User: Which surface of the target, a bacterial DUF3427 domain-containing protein, does this nanobody cover?

Target: MSSDKTNCPIFVNYHKSDDISGTTKYKDGFINKFEFQWMSKSKRTLKSPDVITIRENKIRLPLFIKKSNDEGTDFYYMGDVQPIDSSFKNDKLKDDKGKDVNVVTLVFKMNVPVEDNLYNYLTEANI

Starting nanobody: QVQLVESGGGLVQPGGSLRLSCAASRSISDLEYMGWYRQAPGKERESVASHFRGGSTYYADSVKGRFTISRDNAKNTVYLQMNSLKPEDTAVYYCTTVYTSNRPASWGQGTQVTVSS

Folding the sequences together gives this model.
Amino acid sequence: MSSDKTNCPIFVNYHKSDDISGTTKYKDGFINKFEFQWMSKSKRTLKSPDVITIRENKIRLPLFIKKSNDEGTDFYYMGDVQPIDSSFKNDKLKDDKGKDVNVVTLVFKMNVPVEDNLYNYLTEANI
Amino acid sequence: QVQLVESGGGLVQPGGSLRLSCAASRSISDLEYMGWYRQAPGKERESVASHFRGGSTYYADSVKGRFTISRDNAKNTVYLQMNSLKPEDTAVYYCTTVYTSNRPASWGQGTQVTVSS
């Protein structure tokens, strides 16, 4: 038995480049210390297999966040998250040519609330 | 803080196998998460394989069926068995561990894997 999935880790680079031209900024981000808004990969709908896997909530969803794409390895394990079923929606992201690309947005509930110092660190703009 | 030392990298021909080891400076029986990442020149570091408390695993699609993560708690060692290696697997491989949430992952210094004819 080689590859049955028992978890689906979510990896987030919190501060994506602000120069993604022709698009709205990525919609990933903390709403508060208990809830994290997340956006799927491009070309996804509510019927996409990976989105369905997340929504079914039958396997672990461990969340890993690093502050930015700068050099280094400062990933933080945020604990497991639970998708809030009512938060799933089809949405659009503009690509570099101004063309709409389908995405899905949803909110994850944090099983363990983010500690104050880490929350402030991750949400603070790069300086 | 745990110290991690990777070993077992090297040069191998396409289709070959390597077994990477990651020796930890403290008990690994209480790890919440352990994993292997890799970074090829000019590319971002990417997750390759993960093992979570309770025995669950994850593999990147590019290595599924070829790579296997495992552990030996008695030796405080995490392994990555890499079979059917391809030139695209060429990278520095890093071991990483986490004991609890809201904490940074610990990282080793990496071991080079080169797949070329």

Model: It covers strands bearing target Phe64, Tyr76 and Tyr77, along with neighboring loops and part of the N-terminal segment. Numbering is sequential along each chain, not an antibody scheme. All structures and outcomes are computed rather than measured, with binding changes reflecting how a prediction model scores each mutant's interface.

User: What does p.Thr57Gly do in the binder's CDR2?

Model: Computed binding goes up, and this mutant becomes the parent for further replacements. Neither residue holds a steady target contact, but binder Gly54 and Tyr58 gain hydrogen bonds to target Thr6 and Asp4, while binder Ser56 loses one to target Asn7. Glycine may let the loop settle differently.

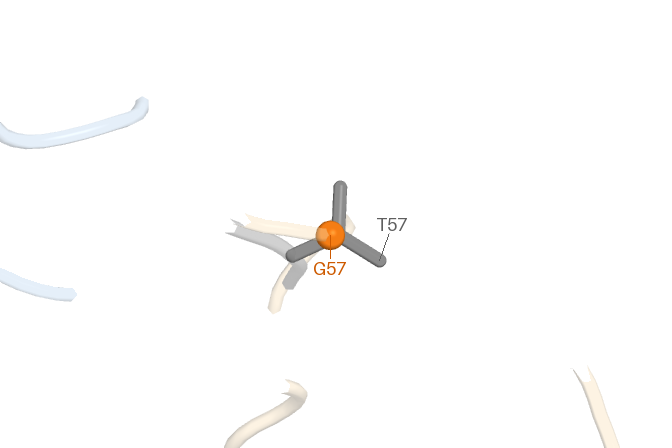
In p.Thr57Gly, with the old binder overlaid on the new pose, old is gray and new is orange; target residues, blue elsewhere, are too distant to draw. Dashes in these pictures mark polar contacts in a single prediction; the text goes by what most predictions agree on, which may be fewer bonds.

User: And p.Tyr58Ala next door?

Model: It underperforms the parent in silico. The tyrosine lies against the target's N-terminus and Pro9, hydrogen bonding to target Asp4 and Asn7. Alanine, presumably too short, keeps none of this.

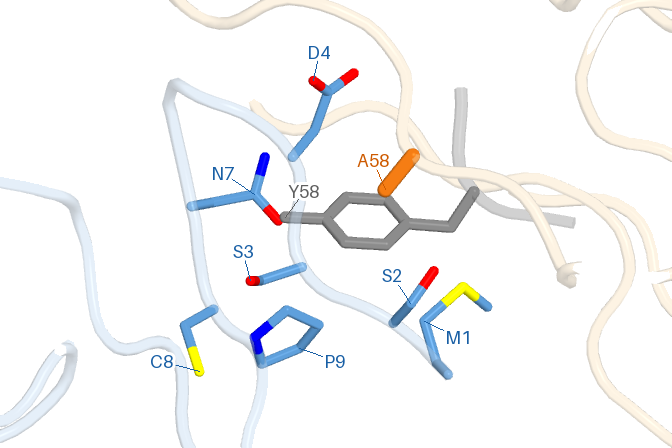
The p.Tyr58Ala site is shown with target Asp4, Asn7 and Pro9.

User: What about p.Pro104Gln in CDR3?

Model: It is predicted to be strongly deleterious. Proline rests against target Tyr76, between binder residues that pair with the target's backbone. The mutant cannot be placed reliably, so its contacts are unknown.

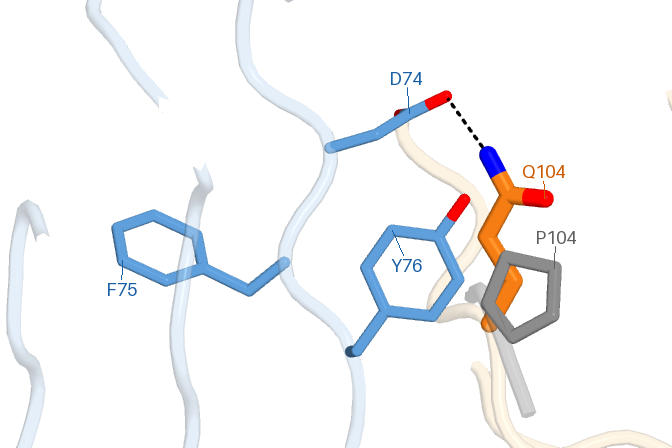
Target Asp74, Phe75 and Tyr76 accompany p.Pro104Gln.

User: And a hydrophobic residue there, p.Pro104Leu?

Model: Computed binding drops sharply, again without a trustworthy pose. Hydrophobicity alone seems insufficient beside target Tyr76; proline's ring may hold the loop in shape.

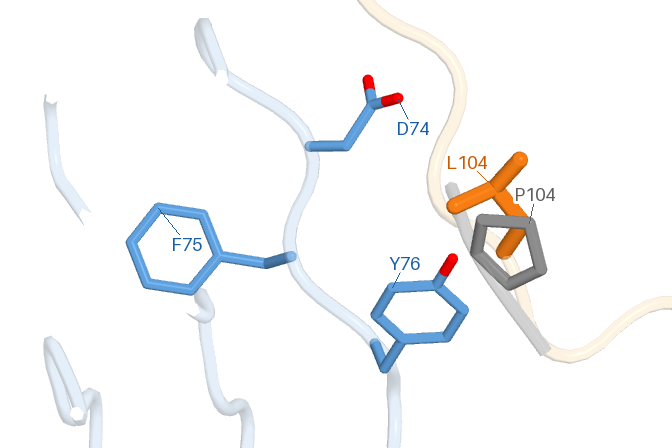
The p.Pro104Leu site appears beside target Phe75 and Tyr76.

User: How does p.Glu32Leu + p.Tyr33Asp + p.Tyr58Gly + p.Asn102Asp fare?

Model: It is far inferior by the score, and its placement is uncertain. It removes side chains that form a salt bridge with target Arg60 and contact target Phe64 and Pro9, and could put an acid near target Glu115. No single replacement can be blamed.

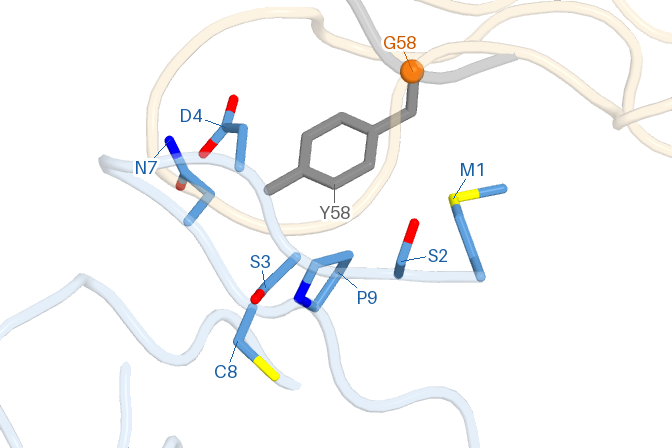
The p.Tyr58Gly replacement is overlaid on the parent's pose, with target Asp4, Asn7 and Pro9.

User: What happens with p.Gly54Lys?

Model: It is predicted to destabilize the complex. Glycine's backbone hydrogen bond to target Thr6 disappears, lysine finds no lasting partner, and binder Ser56 and Tyr58 lose hydrogen bonds to target Asp4.

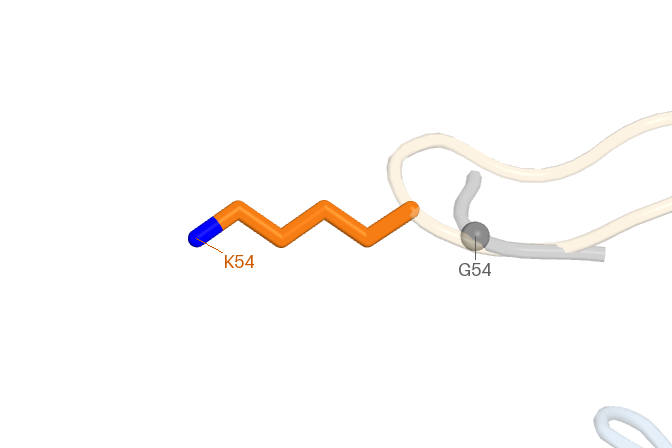
The p.Gly54Lys site has no target residue near enough to draw.

User: And p.Gly54Arg + p.Gly55Asp + p.Asn102Ser + p.Arg103Lys?

Model: Computed binding falls steeply, leaving no dependable pose. In the parent, binder Asn102 and Arg103 both engage target Tyr77 and Glu115. Disturbing them could matter, but the CDR2 replacements may contribute too.

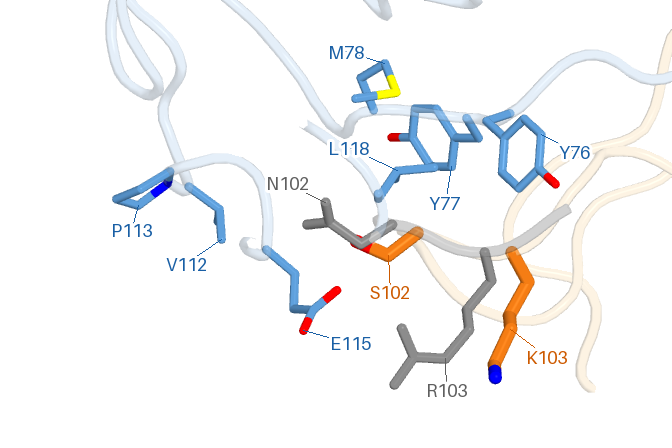
The p.Asn102Ser + p.Arg103Lys pair is shown with target Tyr77, Glu115 and Leu118.

User: What does p.Asn102Ile do alone?

Model: It is predicted to be highly deleterious, with the binding geometry unresolved. Asparagine hydrogen bonds to the backbone of target Tyr77 and Glu115. Isoleucine has no side-chain amide, which plausibly costs the latter bond.

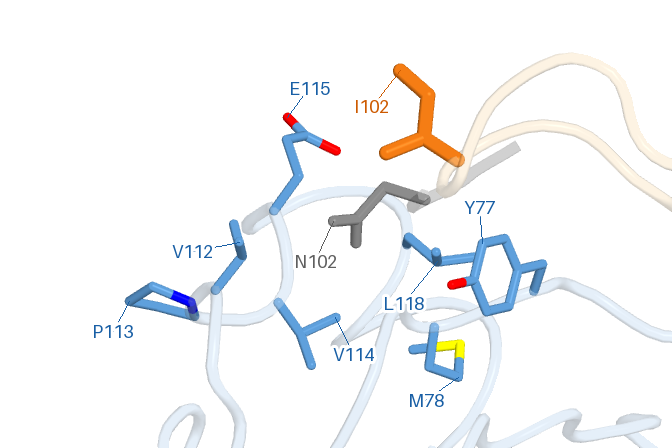
Target Tyr77, Glu115 and Leu118 are drawn around p.Asn102Ile.

User: How about p.Glu32Leu + p.Gly55Ser + p.Tyr58Arg + p.Arg103Asn?

Model: It greatly underperforms in silico and yields no credible pose. The binder gives up its salt-bridge partners for target Arg60 and Glu115, plus the ring against target Pro9. These effects cannot be separated.

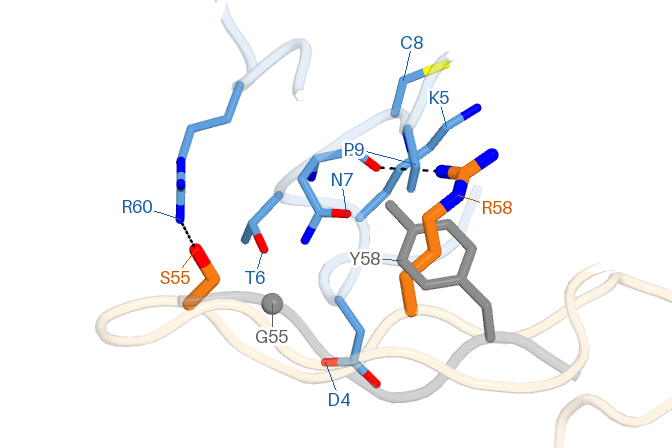
The p.Gly55Ser + p.Tyr58Arg pair appears with target Asp4, Asn7, Pro9 and Arg60.

User: And p.Tyr58Glu?

Model: Computed binding goes down. Glutamate lies against target Lys5 but loses tyrosine's broad contact with the N-terminal segment. As with alanine, reduced nonpolar packing is a likely cause.

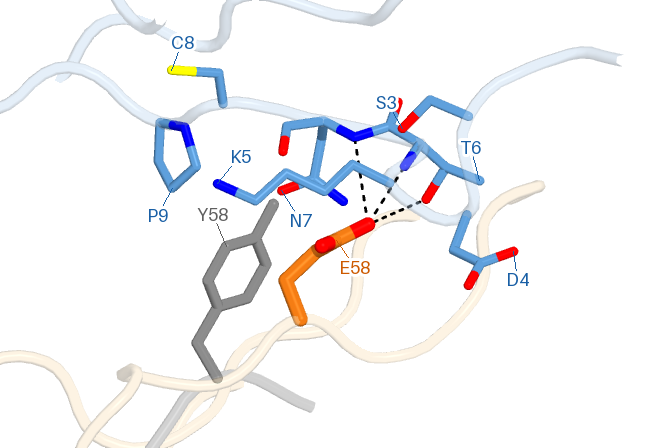
The p.Tyr58Glu site is shown with target Asp4, Lys5 and Pro9.

User: What about p.Pro104Ser?

Model: It is predicted to destabilize the complex severely, and no reliable contacts emerge. Small, large, polar and nonpolar substitutes all fare poorly, suggesting that proline's shape and rigidity matter beside target Tyr76.

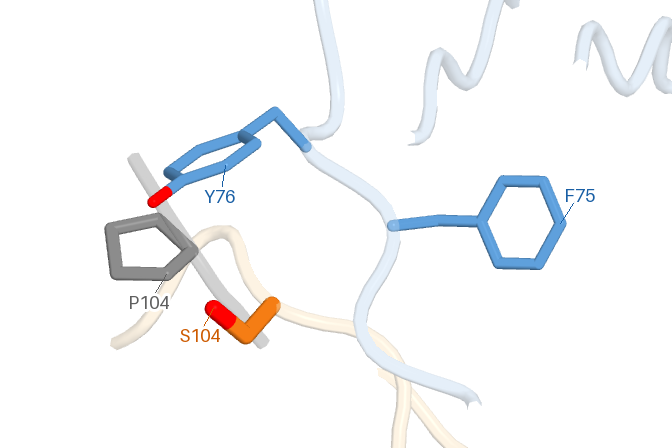
Target Phe75 and Tyr76 are shown with p.Pro104Ser.

User: How does p.Gly54Thr compare?

Model: It is inferior to the parent by the score. Threonine trades the backbone hydrogen bond to target Thr6 for a bond to target Arg60. Meanwhile, binder Phe52 shifts its contacts from target Pro9 and Phe11 to target Arg60 and Tyr77, perhaps a poorer fit.

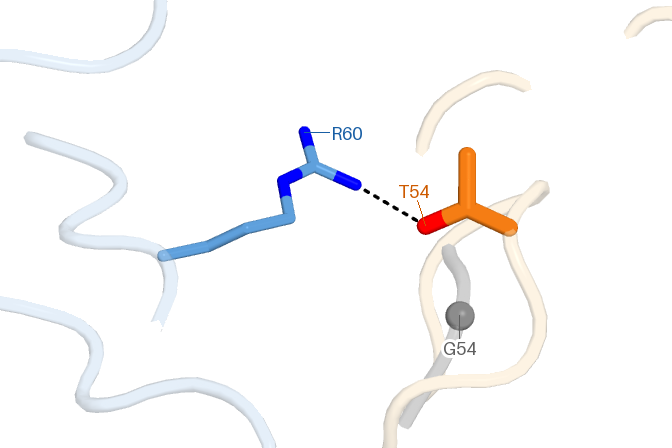
The p.Gly54Thr site is drawn with target Arg60.

User: And p.Thr100Val?

Model: Computed binding goes far down, with no convincing pose. Threonine only grazes target Tyr77, so the contacts do not explain this result.

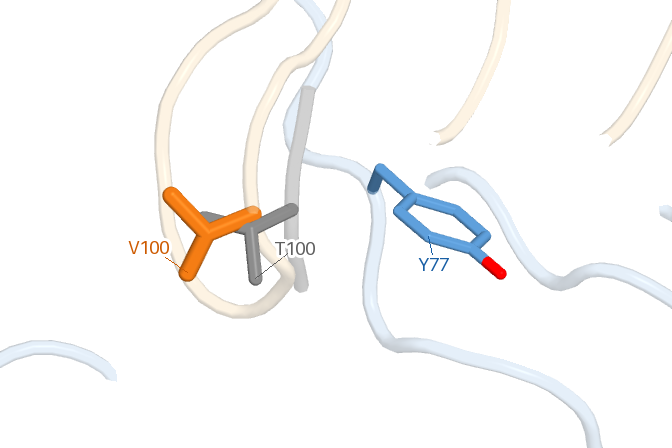
Target Tyr77 appears beside p.Thr100Val.

User: What does p.Phe52Tyr + p.Gly54Thr + p.Tyr58Leu + p.Ala105Met do?

Model: It is predicted to be beneficial and becomes the parent. Binder Leu58 retains packing against target Ser2, Asp4 and Pro9, while binder Thr54 hydrogen bonds to target Asn7 and Arg60. Methionine keeps alanine's backbone bond to target Phe75 and also reaches target Phe64. Binder Tyr52 touches target Pro62 instead of Phe11. No replacement earns individual credit, though threonine's poorer showing alone suggests that context matters.

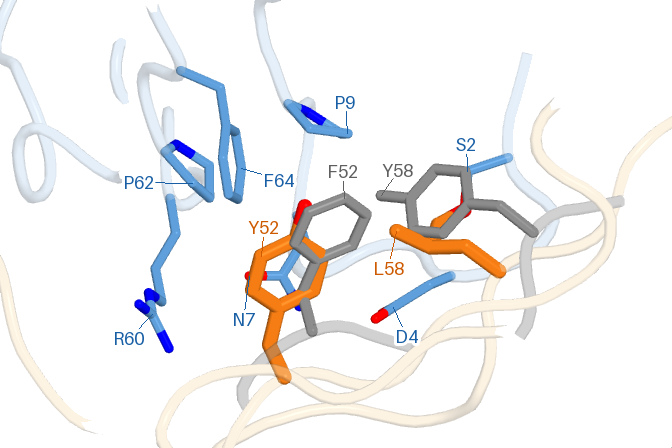
The p.Phe52Tyr + p.Tyr58Leu pair is shown with target Asp4, Pro9, Pro62 and Phe64.

User: And the reversal p.Tyr52Phe?

Model: It outperforms the new parent in silico and takes its place. Both rings contact target Asn7, Pro9, Pro62 and Phe64, so this largely nonpolar patch may prefer having no hydroxyl. Binder Glu32 also loses a close, potentially repulsive approach to target Asp80, although binder Thr54 loses its bond to target Arg60.

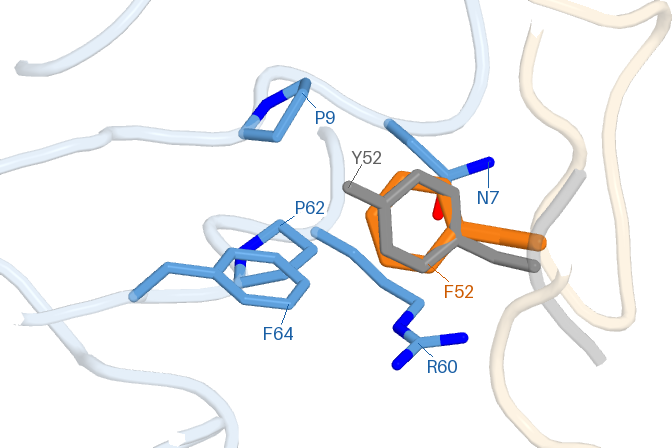
Target Asn7, Pro9, Pro62 and Phe64 are drawn around p.Tyr52Phe.

User: What does p.Asn102Ile do in this parent?

Model: It is again predicted to be strongly deleterious. This time a pose emerges, in which isoleucine keeps none of asparagine's contacts with target Tyr77, Glu115 and Leu118. New contacts from binder Arg103 apparently do not compensate.

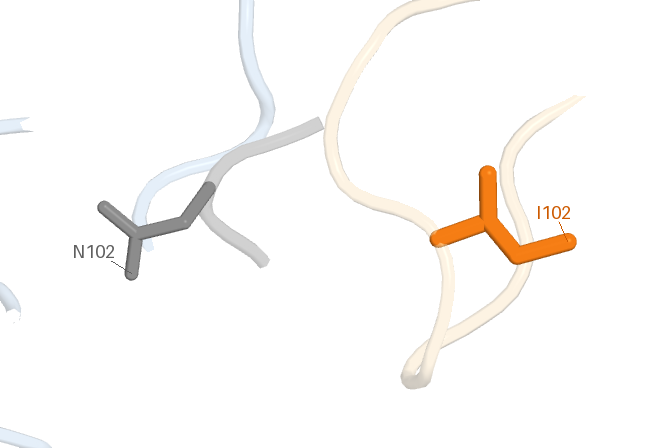
For p.Asn102Ile, the old binder is overlaid on the new pose, with no target residue close enough to draw.

User: How about p.Gly55Ala?

Model: Computed binding goes down. Both residues merely brush the target, but binder Thr54, Ser56 and Gly57 lose backbone hydrogen bonds to target Asn7 or Asp4. The loop may need a conformation that glycine adopts more easily.

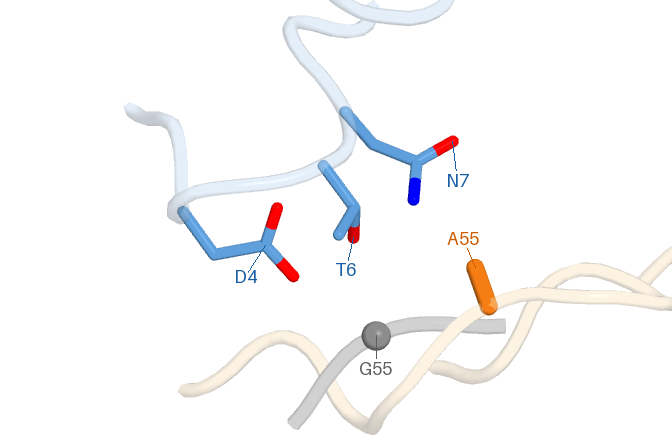
The p.Gly55Ala site appears with target Asp4, Thr6 and Asn7.

User: And p.Leu58His?

Model: It is far inferior by the score. Histidine keeps contact with target Pro9 but loses target Ser2, Ser3 and Asp4, and the backbone bonds from binder Ser56 and Gly57 disappear. The more polar ring seems less able to hold this segment.

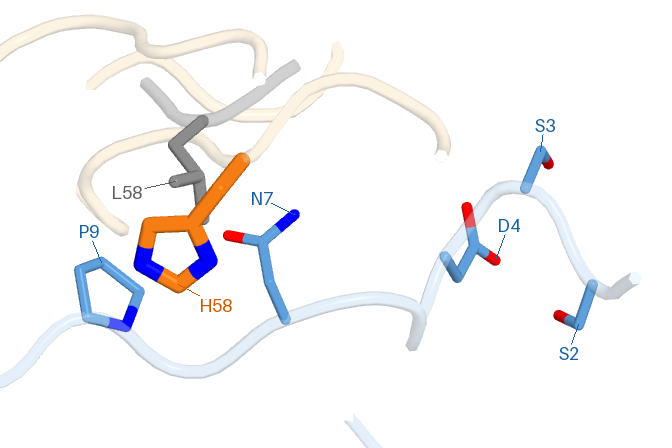
The p.Leu58His site is shown with target Ser2, Ser3, Asp4 and Pro9.

User: Which design is best overall?

Model: The parent carrying p.Gly54Thr + p.Thr57Gly + p.Tyr58Leu + p.Ala105Met, which far outperforms the start in silico and has a confidently predicted interface.

Its sequence: QVQLVESGGGLVQPGGSLRLSCAASRSISDLEYMGWYRQAPGKERESVASHFRTGSGLYADSVKGRFTISRDNAKNTVYLQMNSLKPEDTAVYYCTTVYTSNRPMSWGQGTQVTVSS

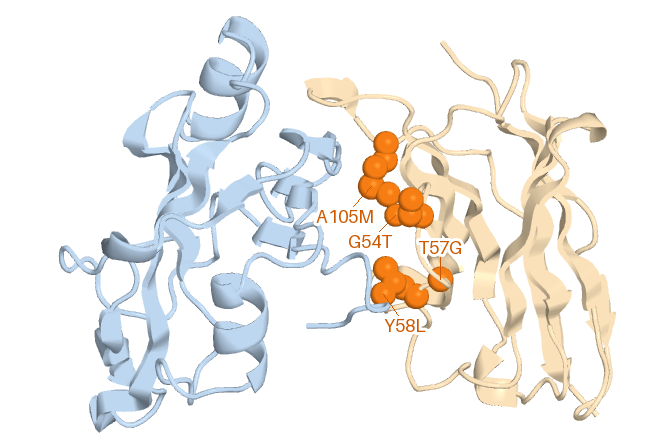
The whole final complex shows the target in pale blue and the binder in pale orange, with side chains that differ from the start as orange spheres.

User: What does this target want from a binder?

Model: The predictions favor a CDR3 that pairs backbone to backbone with target Phe75 and Tyr77. There, they favor binder Asn102 and positively charged Arg103 facing target Glu115, and binder Pro104 against target Tyr76. Binder Met105 fits against target Phe75, although its own contribution is not isolated.

In CDR2, they favor nonpolar packing from binder Phe52 and Leu58 around target Pro9, with glycines at binder positions 55 and 57 that seem to permit backbone bonds to the target's N-terminal segment. In CDR1, the best design keeps acidic Glu32 for target Arg60 and aromatic Tyr33 for target Phe64.

On the binder, they disfavor replacing Pro104 or Asn102, valine at position 100, lysine at 54, and alanine, glutamate or histidine at 58.